User: The target is adenine phosphoribosyltransferase from Alphaproteobacteria: MKEYETLDSLKNLVRAIPDYPKSGIMFRDITTLLSNPEGFKATVSGLCKPYKIGSIDTVVAIEARGFILGGAMADRLACGFVPLRKKGKLPYNTITQEYTLEYGTDAIEIHADAIDTNARVVIVDDLIATGGTAEASVKLIKQFSENIVGASFVIDISMLGGRQKLEKMGYNCNVLIEY

The starting minibinder is: PTPEELEAARREVQRLELLLMLSAYQNIAYGSDDPDSPENKKGRRIEGALDKALAAARRTVERMEQ

The predicted pose of the binder on its target:
Amino acid sequence: MKEYETLDSLKNLVRAIPDYPKSGIMFRDITTLLSNPEGFKATVSGLCKPYKIGSIDTVVAIEARGFILGGAMADRLACGFVPLRKKGKLPYNTITQEYTLEYGTDAIEIHADAIDTNARVVIVDDLIATGGTAEASVKLIKQFSENIVGASFVIDISMLGGRQKLEKMGYNCNVLIEY
Amino acid sequence: PTPEELEAARREVQRLELLLMLSAYQNIAYGSDDPDSPENKKGRRIEGALDKALAAARRTVERMEQ
Repeated sequence: MKEYETLDSLKNLVRAIPDYPKSGIMFRDITTLLSNPEGFKATVSGLCKPYKIGSIDTVVAIEARGFILGGAMADRLACGFVPLRKKGKLPYNTITQEYTLEYGTDAIEIHADAIDTNARVVIVDDLIATGGTAEASVKLIKQFSENIVGASFVIDISMLGGRQKLEKMGYNCNVLIEY
Repeated sequence: PTPEELEAARREVQRLELLLMLSAYQNIAYGSDDPDSPENKKGRRIEGALDKALAAARRTVERMEQ
């Protein structure tokens, strides 16, 4: 089986859908990357690359596509998995964080008992763009632990500045594909 | 227009195109099969606002390029 070890070879597996949702828009669809066995293996390996096994206590993943990646990462890193979901989707006791969108607001939440004090945490999602969701994730995790080791993303939409926002906050960002 | 003004207008078109792509990306992830759900109404509102802003930004570039 072919290994996808470079940014360009993984990028070639991402489907480009022109004129979606509207004329002149290029949609980046990762389902073709995820469905390719070598591509998926290389993606998970790349997302884990900055982190040693035994050095991470919890992978925190943002719904819904982040769950696919975070589950695989937590298994590779021999640690626990914690989901972040849109407000109202988690049962039991939660903590909520709001954040601003270009044309509105949104909110994500985490279980109130999800993360141990001082846990070593990695954040994961499939895509970082403006950084609003990632920043909200940082704020939620910091209610439990200051030990955010890093954040990993498959795709960075670099013009939108989300990676730079997290790095200015002091967090190492690991990205595999840039657009 | 100056070269800087035209480049800024073109960047605004690119920015809005990327935000529209992101909106579609999130609608796939968070959408409901009920078209009247709060999630779907919010997604349509955001997409509509971005679509109007993008159309206006494209018209600005067209005028500058004439």

Where do they meet?

Expert: Binder helix 1 lies across a largely hydrophobic target surface including I25, F27, I157 and M159, and reaches the charged R65 and D126. Helix 2 meets target residues including K22, K89, Y103 and D106. All structures and binding effects here are computed, with none measured.

User: What happens with Y25V and Y30K in binder helix 1?

Expert: Y25 contacts target F27 and L127 and hydrogen-bonds to R65 and D126, while Y30 contacts target K86 and hydrogen-bonds to the E63 backbone. Predicted binding is essentially unchanged, so the starting design remains the template for further mutations. V25 keeps F27 and R65, but K30 finds no steady partner. The contacts don't explain why these losses cost so little.

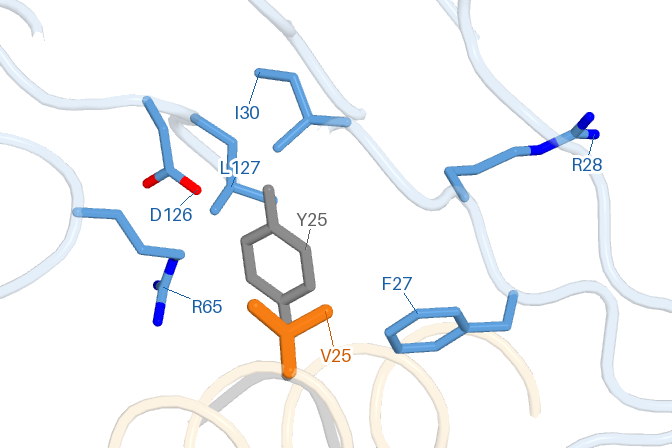
Y25V near target F27, R65 and D126, with the old side chain gray, the new one orange and target residues blue. Only one of the repeated predictions is pictured each time, with dashes for its possible hydrogen bonds; some don't hold up in repeat predictions, and the text doesn't count them.

User: And E17T with L18I?

Expert: In helix 1, E17 rests on target I25, and L18 on target I157, M159 and L160. The design ranks worse. Both replacements keep those partners, but binder R11 loses target M159, binder M21 loses target I157, and binder Y25 loses its backbone hydrogen bond. Adjacent beta-branched side chains may shift the helix.

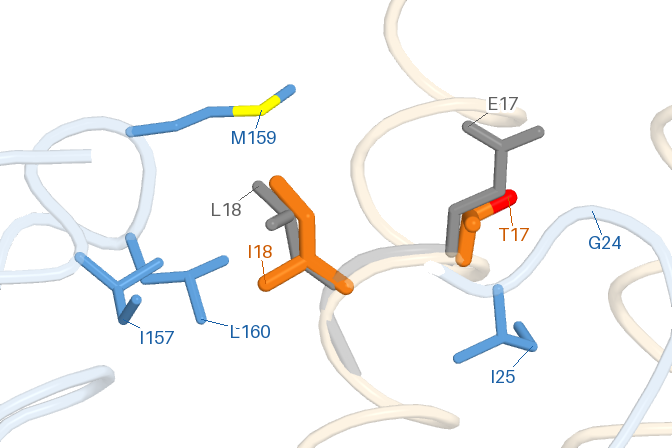
E17T and L18I with target I25, I157, M159 and L160.

User: What about L20I alone?

Expert: L20, in helix 1, touches target I25. Predicted affinity stays about level, and the template stands. Isoleucine also reaches target P21, apparently too small a gain to matter.

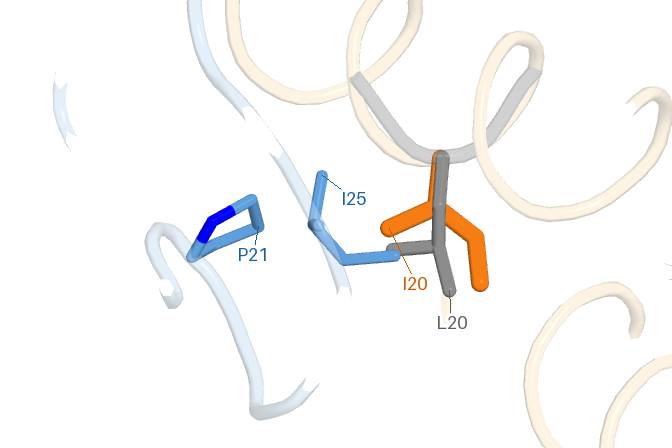
L20I beside target P21 and I25.

User: How do L19D and I28M fare?

Expert: Along helix 1, L19 lies against target E102 and L160, and I28 against target F27. This design is predicted to bind far worse. It cannot be placed reliably, so its contacts are unknown. Aspartate may be repelled by E102 and suit L160 poorly, though I28M could contribute.

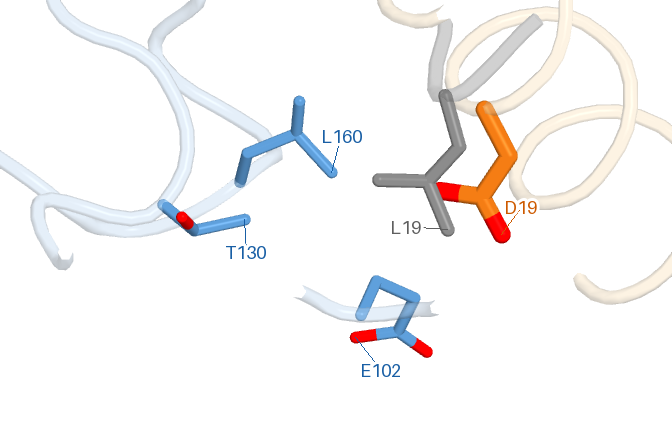
L19D with target E102, T130 and L160.

User: What does M21W do?

Expert: M21, in helix 1, sits among target I25, F27 and I157. Predicted affinity increases, and this design becomes the template. Tryptophan gives up I25, keeps the other two, adds target R28 and Y179, and hydrogen-bonds to the R28 backbone. Its broad ring probably fills the site better while supplying a hydrogen-bond donor that methionine's side chain lacks.

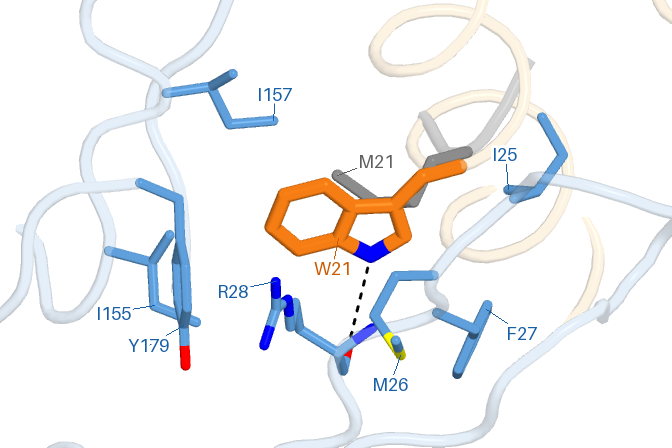
M21W among target F27, R28, I157 and Y179.

User: And A24L with K42Q?

Expert: A24 in helix 1 nestles against target P21 and F27. K42 in helix 2 hydrogen-bonds to the target's T105 backbone and forms a salt bridge with D106. Predicted binding is greatly reduced. L24 loses F27, Q42 loses the salt bridge, and binder W21 loses target Y179 and its R28 hydrogen bond. Leucine may wedge the helix away, but the lost charge could also matter.

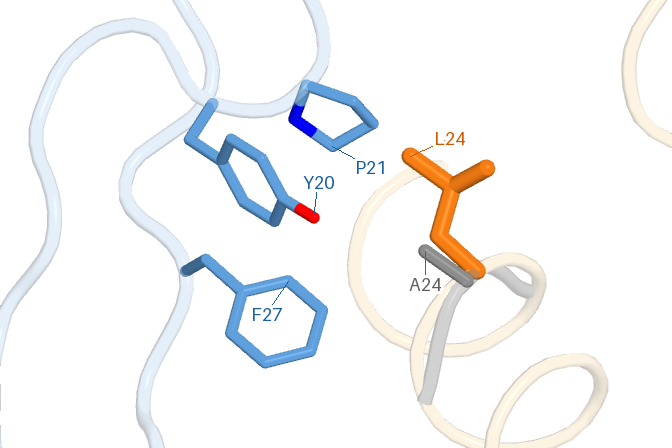
A24L beside target Y20, P21 and F27.

User: What about E39F in helix 2?

Expert: In the template, E39 only grazes target K89. The design is predicted to bind worse. Phenylalanine finds no lasting contact, so it probably sacrifices a loose charge attraction for no packing in return.

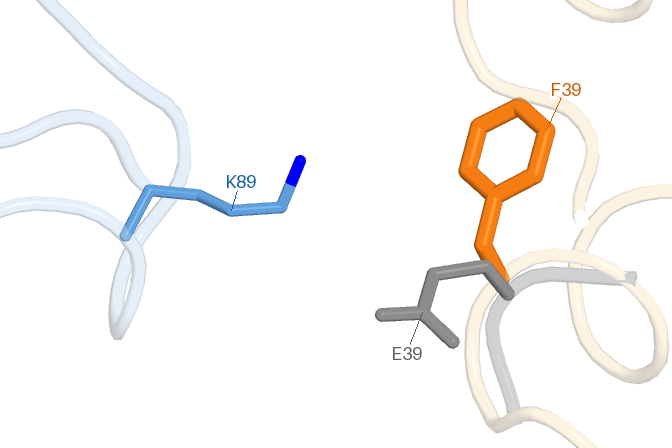
E39F near target K89.

User: Does R11E change anything?

Expert: R11, early in helix 1, leans on target M159. The design ranks about the same and is not carried forward. Glutamate keeps that contact, suggesting that charge matters little here.

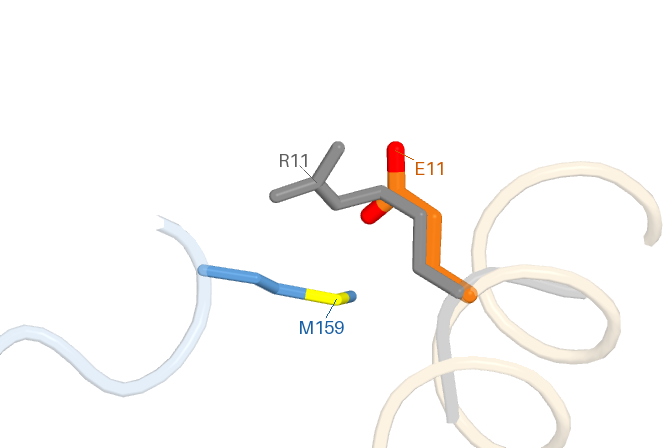
R11E beside target M159.

User: How about L18F and L22E?

Expert: In helix 1, L18 now contacts target I157 and M159, and L22 contacts target A129. Predicted binding is about unchanged, so the template stays. F18 adds target L160 and Y179, and E22 keeps A129, but binder Y25 loses its side-chain hydrogen bonds to target R65 and D126. Gains and losses may cancel.

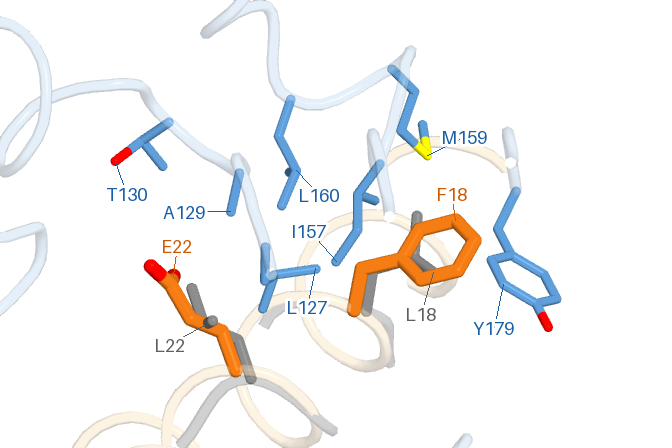
L18F and L22E with target A129, I157, M159, L160 and Y179.

User: What comes of W21M with A29D?

Expert: W21 engages target F27, R28, I157 and Y179, while A29, late in helix 1, brushes target R65. Predicted affinity decreases. D29 forms a salt bridge with R65, but M21 trades R28 and Y179 for target I25. The bridge seemingly cannot make up for losing tryptophan.

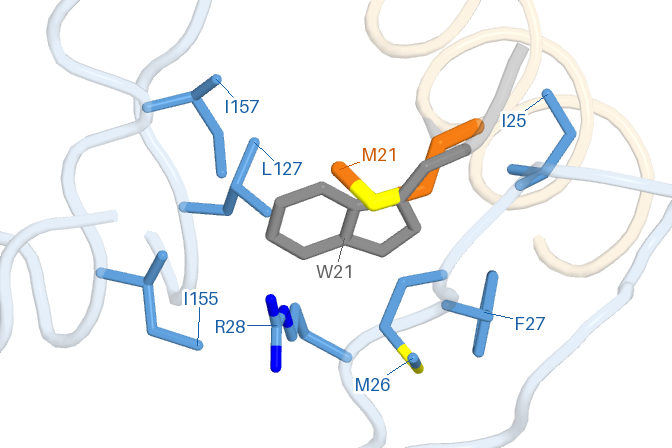
W21M among target I25, F27, R28 and I157.

User: And E17F by itself?

Expert: E17 lies against target I25. This design ranks far worse. Phenylalanine contacts target G24 instead, and binder W21 loses its hydrogen bond to target R28. A bulky ring against this loop may unseat the tryptophan one helical turn away.

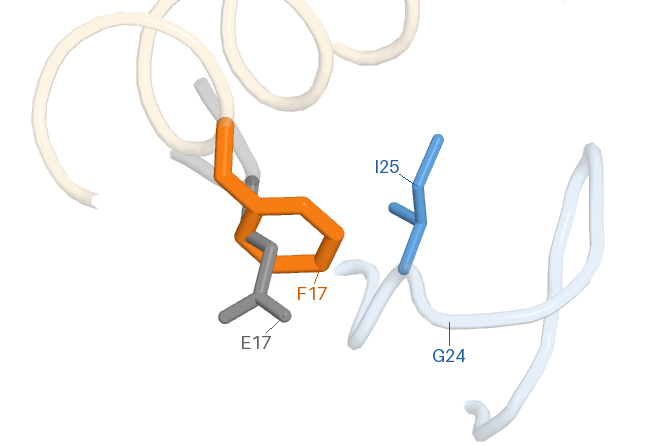
E17F beside target G24 and I25.

User: What about L19W with Y25K?

Expert: L19 touches target E102 and L160, while Y25 contacts target F27 and L127 and hydrogen-bonds to R65 and D126. Predicted affinity decreases sharply. W19 exchanges L160 for target T130, K25 pairs with D126 but sits near the positive R65, and binder W21 loses target Y179. Charge repulsion, crowding at position 19 or both could be responsible.

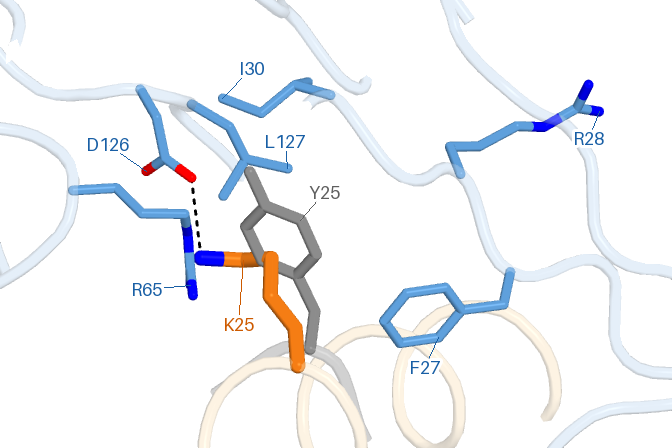
Y25K among target F27, R65, D126 and L127.

User: How do Q14F and A24V do?

Expert: In helix 1, Q14 touches target M159, and A24 touches target P21 and F27. Predicted binding is reduced. Both replacements keep their partners, yet binder W21 loses target Y179 and its R28 hydrogen bond. The design with A24L shares these losses, which suggests that position 24 has little spare room.

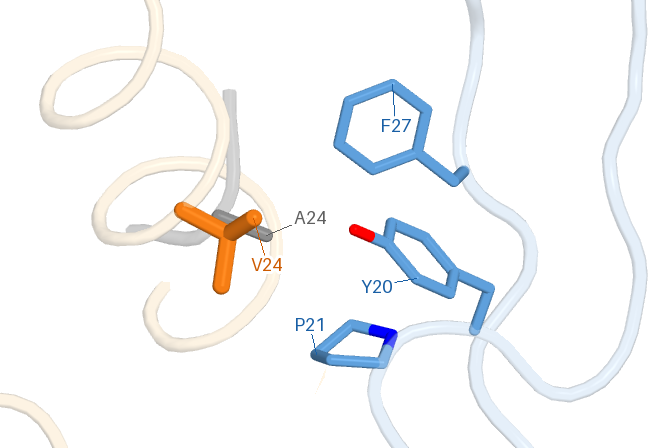
A24V with target Y20, P21 and F27.

User: And L50E with A53M in helix 2?

Expert: L50 rests on target Y103, which A53 only skims. The design ranks worse. Those contacts persist, but binder Y30 leaves target E63 and K86 for R65. Glutamate is probably a poorer partner for the aromatic ring, though neither mutation is tested alone.

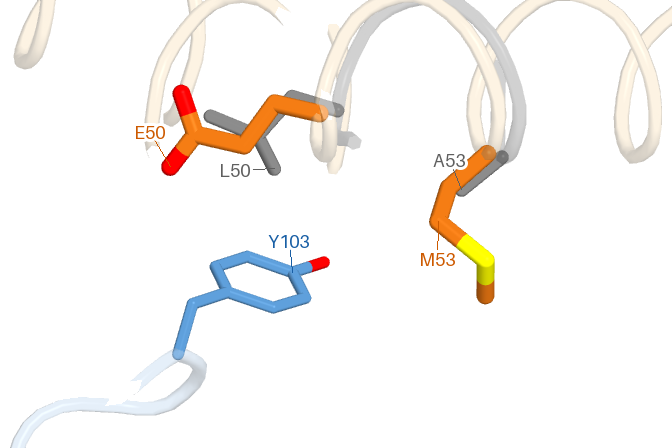
L50E and A53M near target Y103.

User: What happens with E17H and Y30M?

Expert: E17 contacts target I25, and Y30 contacts target E63 and K86, hydrogen-bonding to the E63 backbone. The pair is predicted to bind worse. The packing survives, but the hydrogen bond goes and binder L19 loses target E102. Histidine may be the cause, since the other designs altering E17 also rank worse.

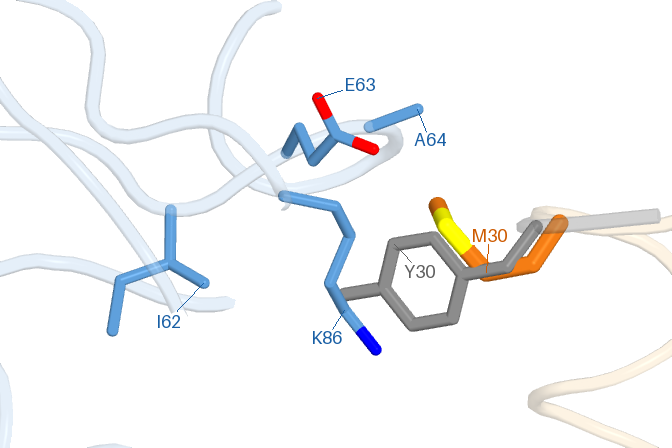
Y30M beside target E63 and K86.

User: What about L20M with Y30N?

Expert: L20 touches target I25, and Y30 again engages target E63 and K86. Predicted binding is improved, making this the new template. M20 spans target P21 and I25, while N30 hardly reaches E63 and K86. Flexible methionine may fit the loop better, but L20I reaches P21 too without benefit, so the contacts don't settle which mutation helps.

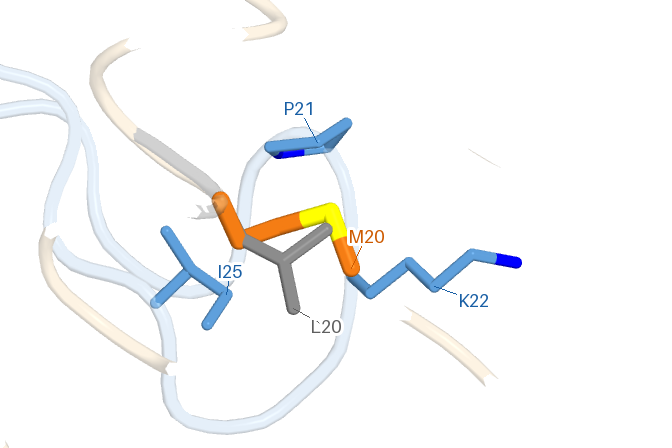
L20M with target P21, K22 and I25.

User: And S23L with Y25R?

Expert: S23, in helix 1, has no consistent target partner. Y25 now contacts target F27, I30 and L127 and hydrogen-bonds to R65 and D126. Predicted affinity decreases. L23 stays unengaged, while R25 loses I30 and forms a salt bridge with D126 close to R65. As with lysine, repulsion from R65 may outweigh the bridge.

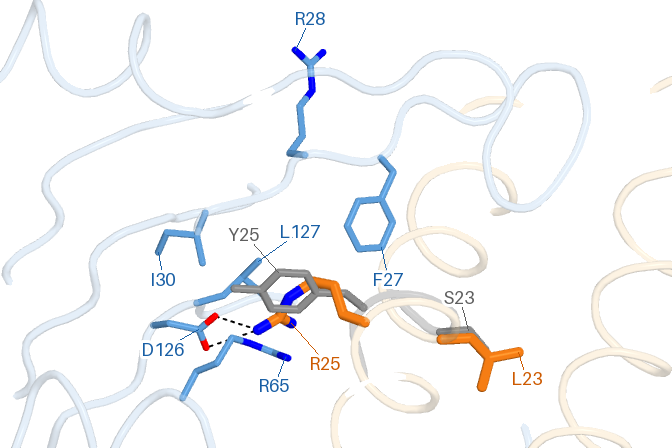
S23L and Y25R with target F27, I30, R65 and D126.

User: Which design is best overall?

Expert: The template carrying L20M, M21W and Y30N ranks far better than the start, with a confidently predicted interface. Its sequence is: PTPEELEAARREVQRLELLMWLSAYQNIANGSDDPDSPENKKGRRIEGALDKALAAARRTVERMEQ

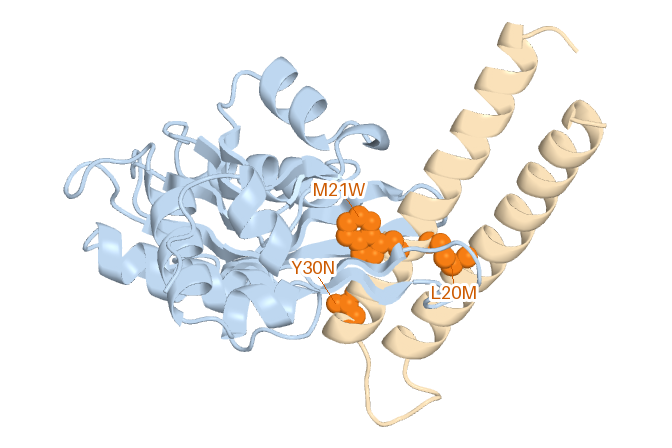
The final complex, with the target pale blue, the binder pale orange and the L20M, M21W and Y30N side chains as orange spheres.

User: What does this target want from a binder?

Expert: The predictions favor a hydrophobic face on helix 1, centered on tryptophan at 21, which reaches target F27, I157 and Y179 and hydrogen-bonds to the R28 backbone. Around it, they favor glutamate at 17, leucine at 19, a small alanine at 24, and methionine at 20 together with asparagine at 30. Position 25 suits an uncharged residue, with tyrosine bonding to both target R65 and D126. On helix 2, they favor keeping E39 near target K89, K42 near target D106 and L50 against target Y103.

They disfavor phenylalanine at binder positions 17 and 39. Evidence from paired mutations, which is less certain, also argues against extra bulk at 24, aspartate or tryptophan at 19, and positive charge at 25.